# Antibody Fv variants against Pyramidobacter lactoylglutathione lyase

The target is lactoylglutathione lyase from Pyramidobacter: MIKNIEKVSFFLLFHEGGWLLMYSMAHVGIRVQDLHRSLRFYVDALGGTKDKEFKMPSGSHLVFVRFADFSVELICKPGDERVPGRNHLAISVPSMEDALRRLSGCGFAAGPVGPMGDHARNCFLSGPDGEIIELCEGSL

The starting Fv is: VH: EVTLKESGPALVKPTQTLTLTCTFSGFSPTAKYPGFGWIRQPPGKALEWLANIIGDEIISYNPSLKNRLTISKDTSKNQVVLTMTNMDPVDTATYYCARYYGQYFDVWGQGTMVTVSS VL: DIQMTQSPSSLSASVGDRVTITCLASEDILFFLAWYQQKPGKAPKLLIYAADDLFSGVPSRFSGSGSGTDYTLTISSLQPEDFATYYCQQAFALPLTFGGGTKVEIK

Computed backbone of the complex, before any changes:
């Protein structure tokens, strides 16, 4: 039986000075045209586990596929035309306030904070080359 | 179904403080960070964002008005409250409360017209 | 602050016409753009979010497109109920800012 290395992450959660050092990958958001087809790929072929699922008031259908220490967020909206170049990287932060303060101190600004499901909050920003970055605090 | 309704005075004199209340319903009882914003619209003019509150603590204000605005939420009363000090005739507008979700305002109240005149 | 410039400020069109409204942002907003419809005396309604995602219950004749600083709302076949003022709003940066509006009048 393979022992997990979660003890390092668990230790850092109890270490007050380590909270800012515990940034982790949350997910990659990928727009897809056919959710069933994508689930066959990410779950059946790549071995991910179907996790949380949300139907947004906007009509988007979001499905999270969990791997060992990250997720893929499949974003499907019926009738959507394929639009290249809109994927995003989401990074989990232990404190949104601390993350925003650090960004500001380095000369970067984040967009507005908003709710993400019932138990999390997020904001978005541009990386230096226009990459779309999401910061998340809390659990989905 | 999420609903929002603004209430407050229809008439305010210059220099007075405006207090507007948004009464809301239909949010998930388990939601930790329900999001709200206030937007105003002077007669015949464009929309202007005033403030957002996410959950109880994450507040942002339009910086052009930040010294005049205070936003708060009273969850026990299902209310979001906006206070705006030192009212002036240029602040005459319809004031809207809206749900902030998915980075956008997807549900709006009917609005309340506030006139500022002597 | 990110300024949002809408054009035209107003237009007149006939039922069945294709109508195009443009929104120009002063900086790259990375698809974080919404379109709202507002009828006289009513609150705005969300039509499109994330530049091209149609909000639930919005007729398919509405569509959004664009990237970077240039965004477009299209009504493929104008209907009598589409008489309204349309606003874009950037959702990328604080302060949140709206365009000046485009009034669509039906002939």
């Amino acid at each position: 039986m393979i022992k997990n290395i979660e003890k390092v992450s668990f230790f850092l959660l109890f270490h007050e000075g380590g909270w800012l050092l515990m940034y982790s990958m949350a997910h990659v958001g990928i727009r897809v045209q056919d959710l069933h087809r994508s689930l066959r790929f990410y779950v059946d072929a790549l071995g991910g586990t179907k996790d949380k699922e949300f139907k947004m008031p906007s009509g988007s259908h979001l499905v999270f596929v969990r791997f060992a220490d990250f997720s893929v967020e499949l974003i499907c909206k019926p009738g959507d035309e394929r639009v290249p170049g809109r994927n995003h990287l989401a990074i989990s932060v232990p404190s949104m306030e601390d993350a925003l303060r650090r960004l500001s101190g380095c000369g970067f600004a984040a967009g507005p904070v908003g709710p993400m499901g019932d138990h999390a909050r997020n904001c978005f920003l541009s990386g230096p080359d226009g990459e779309i970055i999401e910061l998340c605090e809390g659990s989905l | 179904e999420v609903t929002l309704k603004e209430s407050g005075p229809a008439l305010v004199k210059p220099t007075q403080t405006l207090t507007l209340t948004c009464t809301f319903s239909g949010f998930s009882p388990t939601a930790k960070y329900p999001g709200f914003g206030w937007i105003r619209q002077p007669p015949g003019k464009a929309l202007e964002w005033l403030a957002n509150i996410i959950g109880d603590e994450i507040i942002s204000y339009n910086p052009s008005l930040k010294n005049r605005l205070t936003i708060s939420k009273d969850t026990s009363k299902n209310q979001v409250v906006l206070t705006m000090t030192n009212m002036d005739p240029v602040d005459t507008a319809t004031y809207y409360c809206a749900r902030y979700y998915g980075q956008y305002f997807d549900v709006w109240g009917q609005g309340t017209m506030v006139t500022v005149s002597s | 602050d990110i300024q949002m410039t809408q054009s035209p400020s107003s237009l007149s069109a006939s039922v069945g016409d294709r109508v195009t409204i443009t929104c120009l942002a002063s900086e790259d907003i990375l698809f974080f753009l919404a379109w709202y419809q507002q009828k006289p005396g009513k609150a705005p309604k969300l039509l499109i979010y994330a530049a091209d995602d149609l909000f639930s219950g919005v007729p398919s004749r509405f569509s959004g497109s664009g990237s970077g600083t240039d965004y477009t709302l299209t009504i493929s076949s104008l209907q009598p109920e589409d008489f309204a003022t349309y606003y874009c709003q950037q959702a990328f940066a604080l302060p949140l800012t709206f365009g000046g509006g485009t009034k669509v009048e039906i002939k």

Antibody residues are marked HC (heavy chain) or LC (light chain), and unmarked residues are the target's. Numbering runs sequentially along each chain. All structures and binding outcomes here are predicted; none has been measured.

The site centres on the strands and loops from Pro112 to Ile132. The HC covers Pro112 to Pro115, the Asp118 loop, Arg121 and Asn122. The LC lies over Phe124, Ser126 and Ile132, and reaches a polar flank around Ser58, Lys77 and Arg86.

1. HC Glu57Asp increases predicted affinity over the start and is carried forward. The glutamate has no stable partner, whereas the shorter aspartate forms a salt bridge with Arg121, and the HC Ile54 backbone gains a hydrogen bond to the same arginine. Better placement of the carboxylate seems to outweigh its closeness to the like charge of Glu97.

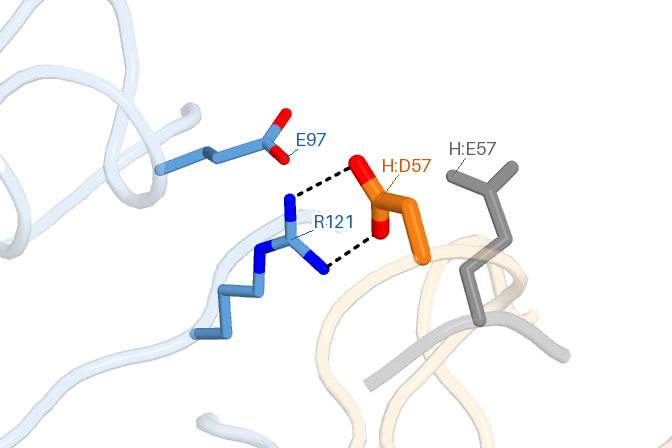
HC Glu57Asp near Glu97 and Arg121, with the old side chain gray, the new one orange and target residues blue. Each close-up shows one of several predicted models, with close polar atoms joined by dashes; the text counts only contacts that most of the models share.

2. HC Ile54Leu + HC Tyr100Gly is predicted to bind far more weakly and is set aside. Leucine still rests on Val113, Gly114 and Arg121, but loses Pro115 and the backbone hydrogen bond to Arg121. Glycine removes the ring that covers Pro112 and Gly114, probably leaving a gap. Either replacement could be responsible.

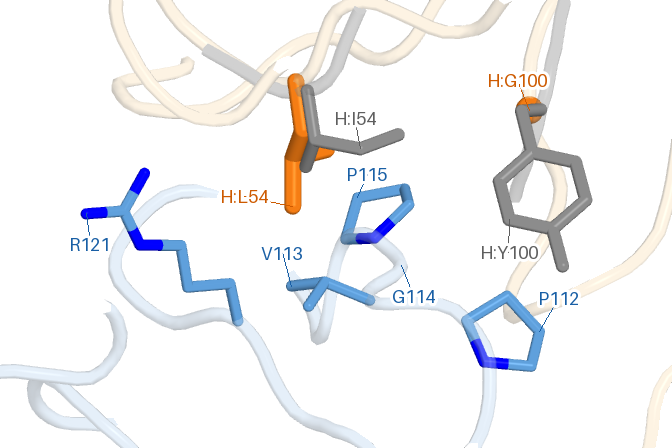
HC Ile54Leu + HC Tyr100Gly beside Pro112 to Pro115 and Arg121.

3. With LC Leu30Tyr + LC Phe31Trp, predicted affinity increases, and both join the best design so far. Tyrosine keeps the contact with Ser126, tryptophan keeps Arg86, and both now reach Ile132. LC Phe92 also gains Leu125 and Ile132. The larger rings appear to enclose this hydrophobic patch more fully, though their contributions cannot be separated.

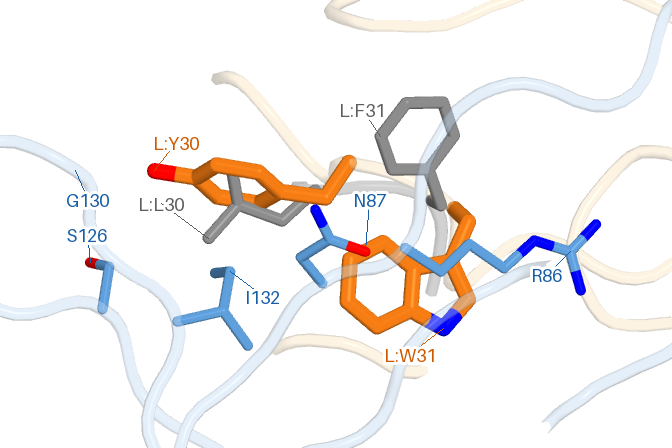
LC Leu30Tyr + LC Phe31Trp with Arg86, Ser126 and Ile132.

4. LC Tyr49Phe + LC Ser56Phe leaves predicted affinity about the same and is not kept. The framework tyrosine only grazes Met56 and Ser58, while the serine sits against Pro57. Neither phenylalanine finds a lasting contact, which suggests that these side chains contribute little.

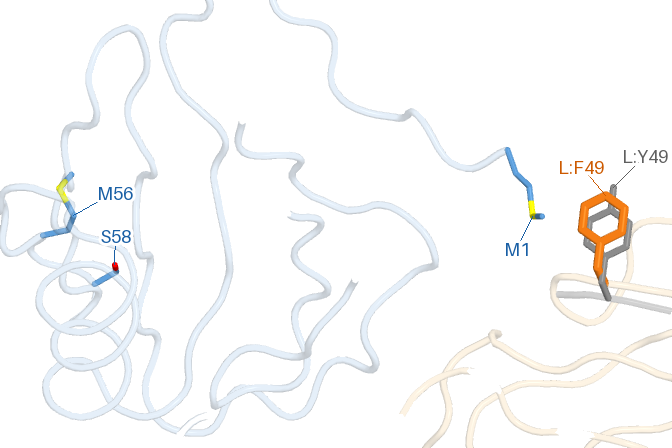
LC Tyr49Phe near Met56 and Ser58.

5. LC Phe92Tyr + LC Ala93Val sharply decreases predicted affinity and is dropped. Tyrosine retains Ser126 but loses Leu125 and Ile132, while valine, like alanine, merely brushes the Pro112 loop. The Fv shifts, and HC Ile54 loses Val113 and its hydrogen bond to Arg121. A hydroxyl on a hydrophobic patch, added bulk next door, or both may unseat it.

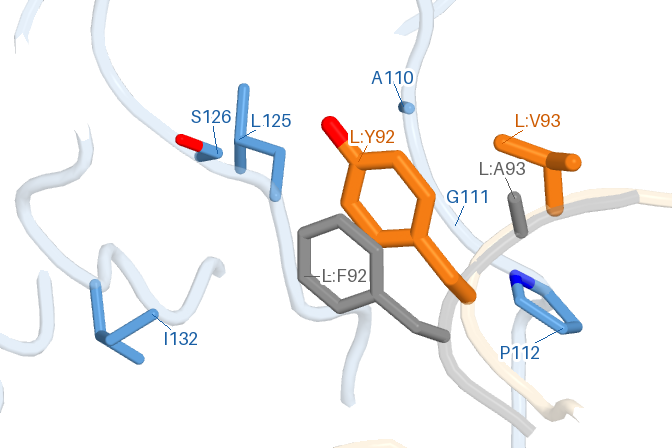
LC Phe92Tyr + LC Ala93Val with Pro112, Leu125, Ser126 and Ile132.

6. The LC Asp52Lys variant is predicted to bind more weakly, so aspartate stays. Although close to Asp80, the aspartate makes a salt bridge with Arg86 and a backbone hydrogen bond to Lys77. Lysine keeps neither, plausibly because these basic neighbours repel another positive charge.

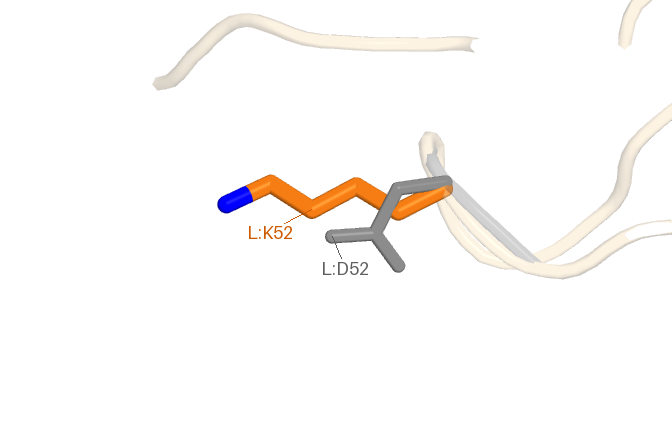
LC Asp52Lys, with the old binder overlaid on the new pose and no target residue close enough to draw.

7. LC Leu54Thr makes no appreciable difference to predicted affinity, and leucine is retained. It only skims Pro57 and Ser58, and threonine has no regular contact, so there is apparently little packing to lose.

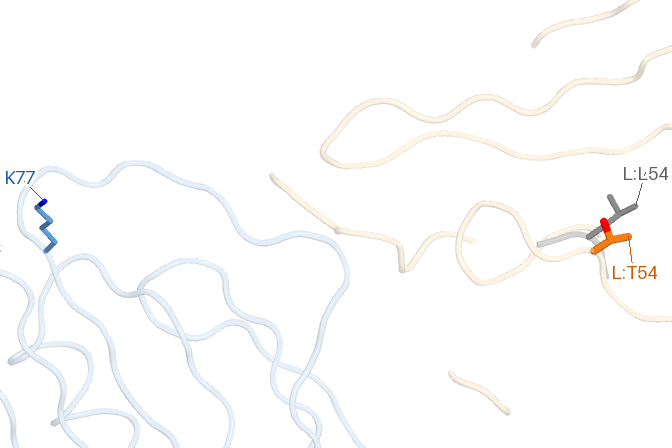
LC Leu54Thr with Lys77.

8. Predicted affinity decreases with HC Tyr33Lys + LC Tyr30Met, and neither is kept. HC Tyr33 lies across His119, Ala120 and Arg121. Lysine reaches Glu137 for a salt bridge, but gives up His119 and Ala120 and puts a positive charge beside Arg121. Methionine keeps Ile132 and trades Ser126 for Gly130, while LC Phe92 loses Leu125 and Ile132. The new ion pair seems not to repay the lost aromatic packing.

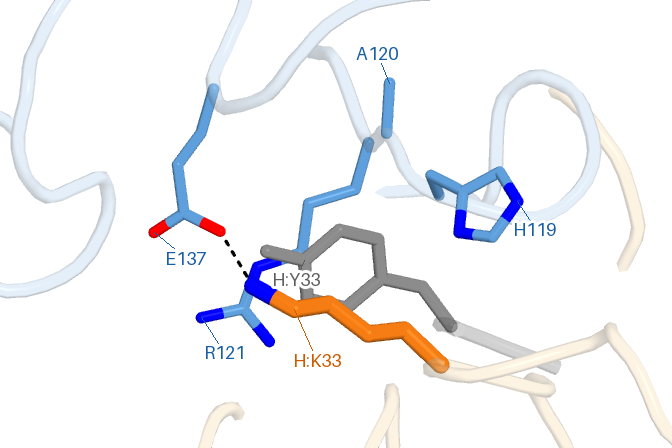
HC Tyr33Lys among His119, Ala120, Arg121 and Glu137.

9. HC Ile58Leu + LC Ala93Leu is predicted to bind much more weakly and is discarded. The HC leucine keeps Glu97, Val113 and Arg121, exchanging Leu100 for Met96. The LC leucine reaches Ala109, where alanine only grazes Gly111 and Pro112. HC Gln103 also loses its hydrogen bond to the Asn122 backbone. These modest changes do not readily explain so large a decrease.

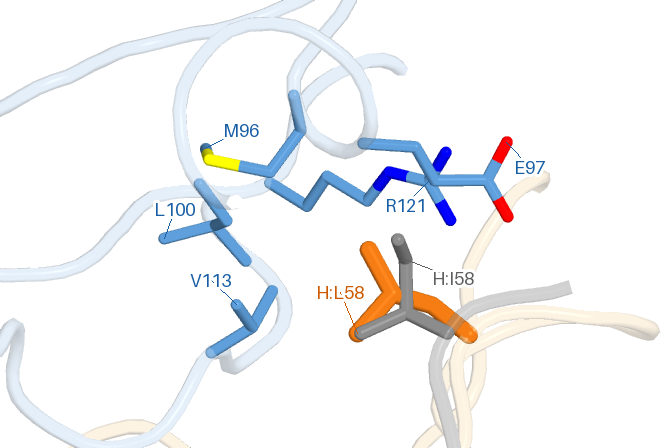
HC Ile58Leu with Met96, Glu97, Leu100, Val113 and Arg121.

10. HC Ile54Leu + LC Leu94His brings a large decrease in predicted affinity and is not adopted. As in variant 2, HC Leu54 stays on the Val113 strand but lacks the backbone hydrogen bond to Arg121. The recurrence casts suspicion on leucine, although it is not tested alone. Histidine preserves the contact with Pro112, but may be too polar a partner for that ring.

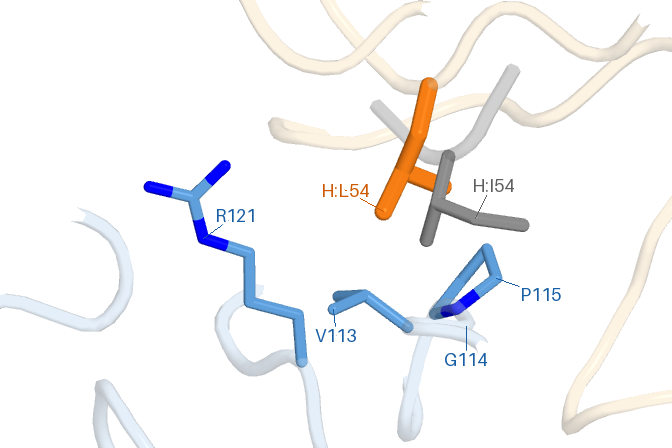
HC Ile54Leu beside Val113, Gly114, Pro115 and Arg121.

11. HC Ile54Val + HC Tyr100Ile is predicted to bind more tightly and becomes the best design so far. Valine, β-branched like isoleucine, keeps the backbone hydrogen bond to Arg121 and trades Pro115 for packing against that arginine. HC Ile100 takes up Pro115 in place of the tyrosine's contacts with Pro112 to Gly114. HC Ile58 gains Met96 and HC Gln103 gains Pro112, so the smaller pair may let neighbours settle closer. HC Tyr101 loses Pro115 and Gly117, as in variant 2, which argues that those contacts are dispensable.

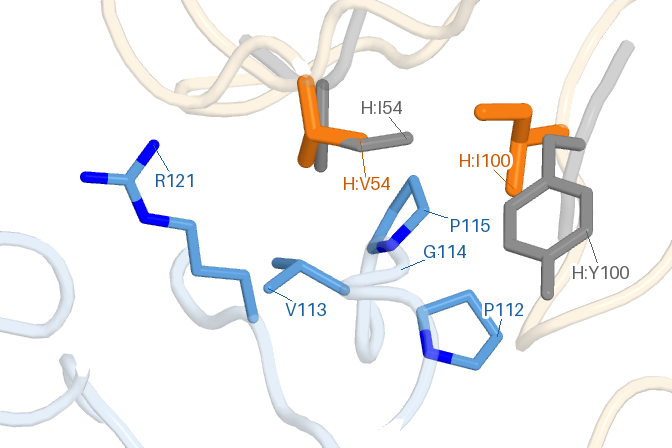
HC Ile54Val + HC Tyr100Ile with Pro112 to Pro115 and Arg121.

12. With HC Ala31Thr, predicted affinity is essentially unchanged, and alanine stays. Threonine turns a glancing contact with Asp118 into a hydrogen bond, but HC Ser28 loses its own bond to that residue. The exchange may simply cancel out.

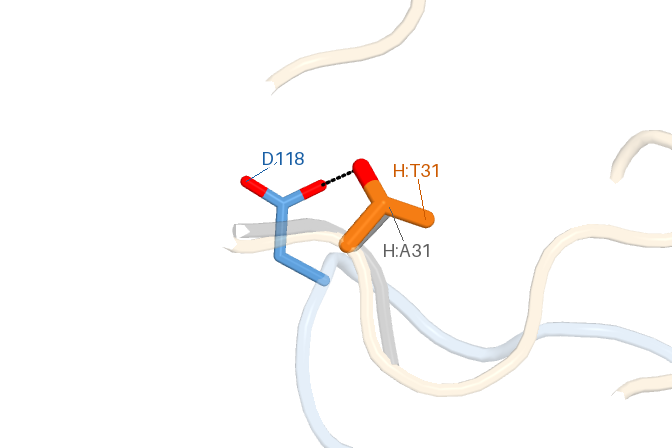
HC Ala31Thr next to Asp118.

13. HC Tyr33Gln + HC Val54Met decreases predicted affinity and is set aside. Glutamine touches Pro115 and Asp118 and hydrogen-bonds to the backbone of Met116, Gly117 and Ala120. However, the ring's packing is gone, and HC Ser28, HC Thr30 and HC Lys32 all lose their bonds to Asp118. Methionine keeps valine's contacts and adds Pro115, so the disturbance around Asp118 is the likelier cause, though the pairing leaves this open.

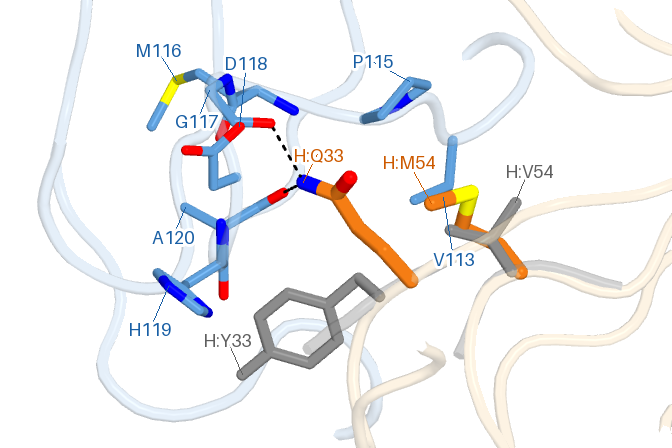
HC Tyr33Gln + HC Val54Met with Val113 and Pro115 to Ala120.

14. The LC Tyr30Asn variant is predicted to bind about as tightly as the best design so far, which keeps its tyrosine. Asparagine holds Ile132 but not Ser126, and LC Trp31 also leaves Ile132. An aromatic ring at LC position 30 therefore seems optional in this background.

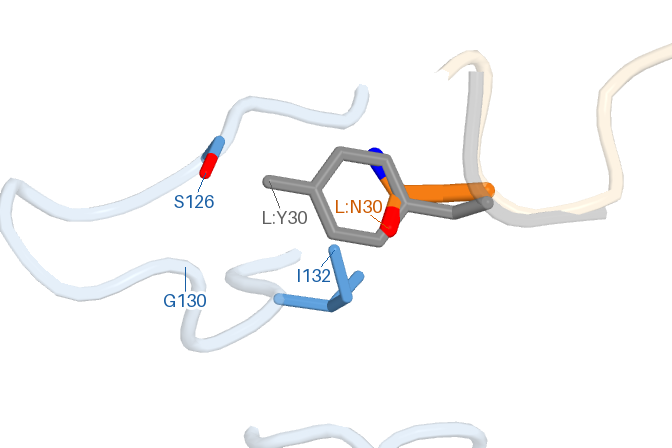
LC Tyr30Asn near Ser126, Gly130 and Ile132.

15. For HC Val54Gln + HC Gly102Tyr, the prediction is weaker binding, and neither replacement is carried forward. Glutamine retains valine's contacts and adds a hydrogen bond to Arg121. Tyrosine reaches Met56, whereas glycine lightly touches Gly114 and Pro115. These added contacts do not explain the outcome; burying an amide or losing glycine's backbone freedom might.

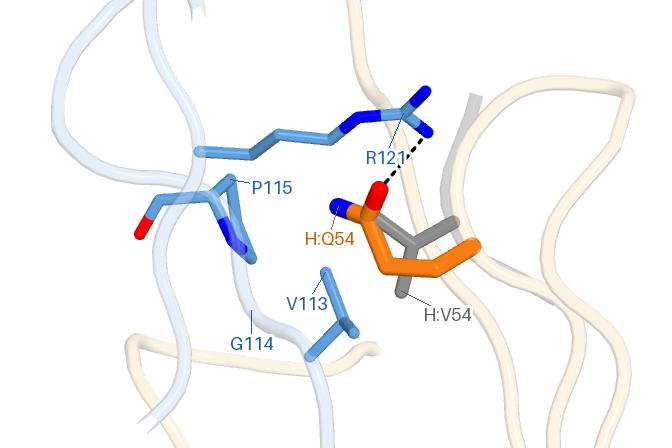
HC Val54Gln with Val113, Gly114, Pro115 and Arg121.

16. HC Thr30Lys holds predicted affinity roughly level and is not kept. Lysine only brushes Asp118 and His119, and the hydrogen bonds from HC Thr30 and HC Ser28 to Asp118 both disappear. They may be worth little because water can readily replace them.

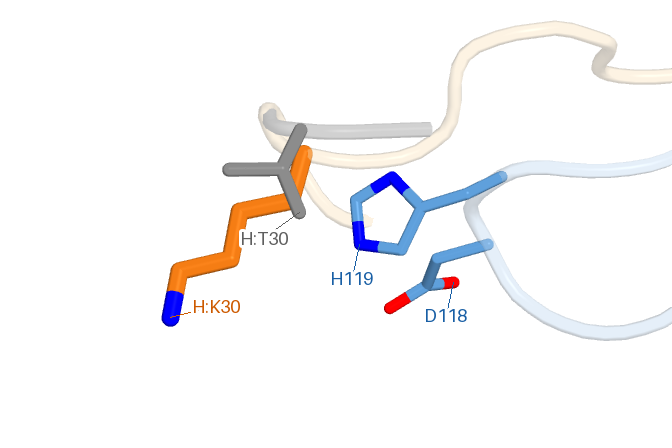
HC Thr30Lys beside Asp118 and His119.

17. HC Gln103Asp decreases predicted affinity, so glutamine remains. It lies against Pro112 and Phe124 and hydrogen-bonds to both the backbone and side chain of Asn122. Aspartate keeps only Pro112, probably because it is shorter and its carboxylate cannot donate a hydrogen bond.

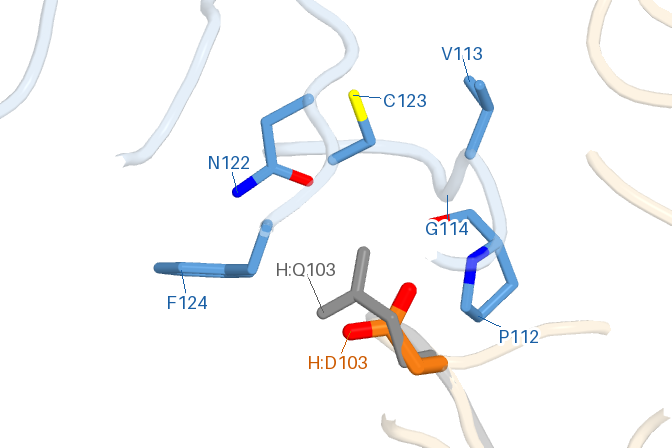
HC Gln103Asp with Pro112, Asn122 and Phe124.

The best design overall is variant 11, which is predicted to bind far more tightly than the start. It carries HC Ile54Val + HC Glu57Asp + HC Tyr100Ile + LC Leu30Tyr + LC Phe31Trp.

Its sequence is: VH: EVTLKESGPALVKPTQTLTLTCTFSGFSPTAKYPGFGWIRQPPGKALEWLANIVGDDIISYNPSLKNRLTISKDTSKNQVVLTMTNMDPVDTATYYCARIYGQYFDVWGQGTMVTVSS VL: DIQMTQSPSSLSASVGDRVTITCLASEDIYWFLAWYQQKPGKAPKLLIYAADDLFSGVPSRFSGSGSGTDYTLTISSLQPEDFATYYCQQAFALPLTFGGGTKVEIK

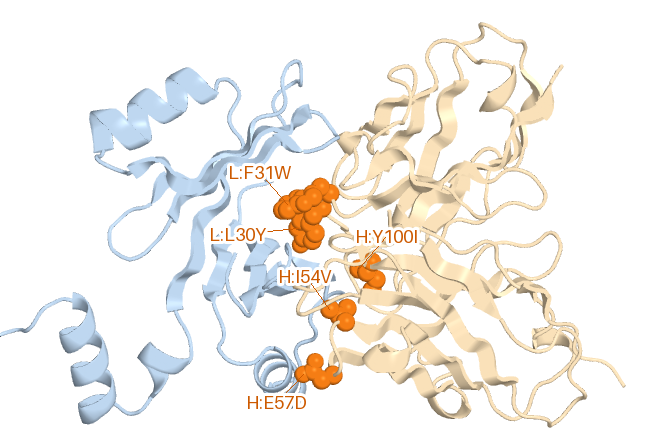
The final complex, with the target pale blue, the binder pale orange and side chains that differ from the start as orange spheres.

On this target, the predictions favor close hydrophobic packing with a few well-placed polar groups. Single replacements give the clearest evidence: aspartate at HC 57 for Arg121, glutamine at HC 103 for Asn122, and aspartate rather than lysine at LC 52 beside Lys77 and Arg86.

Paired replacements point, less directly, to β-branched hydrophobic residues at HC 54, 58 and 100 along Val113 to Pro115, and to tyrosine at HC 33 over His119 to Arg121. They also favor tryptophan at LC 31 and phenylalanine at LC 92 around Ile132, and leucine at LC 94 on Pro112. HC 30 and 31 and LC 30, 49, 54 and 56 tolerate the alternatives in the variants with unchanged predictions. The predictions disfavor combinations that put leucine at HC 54, strip HC 100 to glycine, remove the ring at HC 33, or add bulk at HC 102 or LC 93.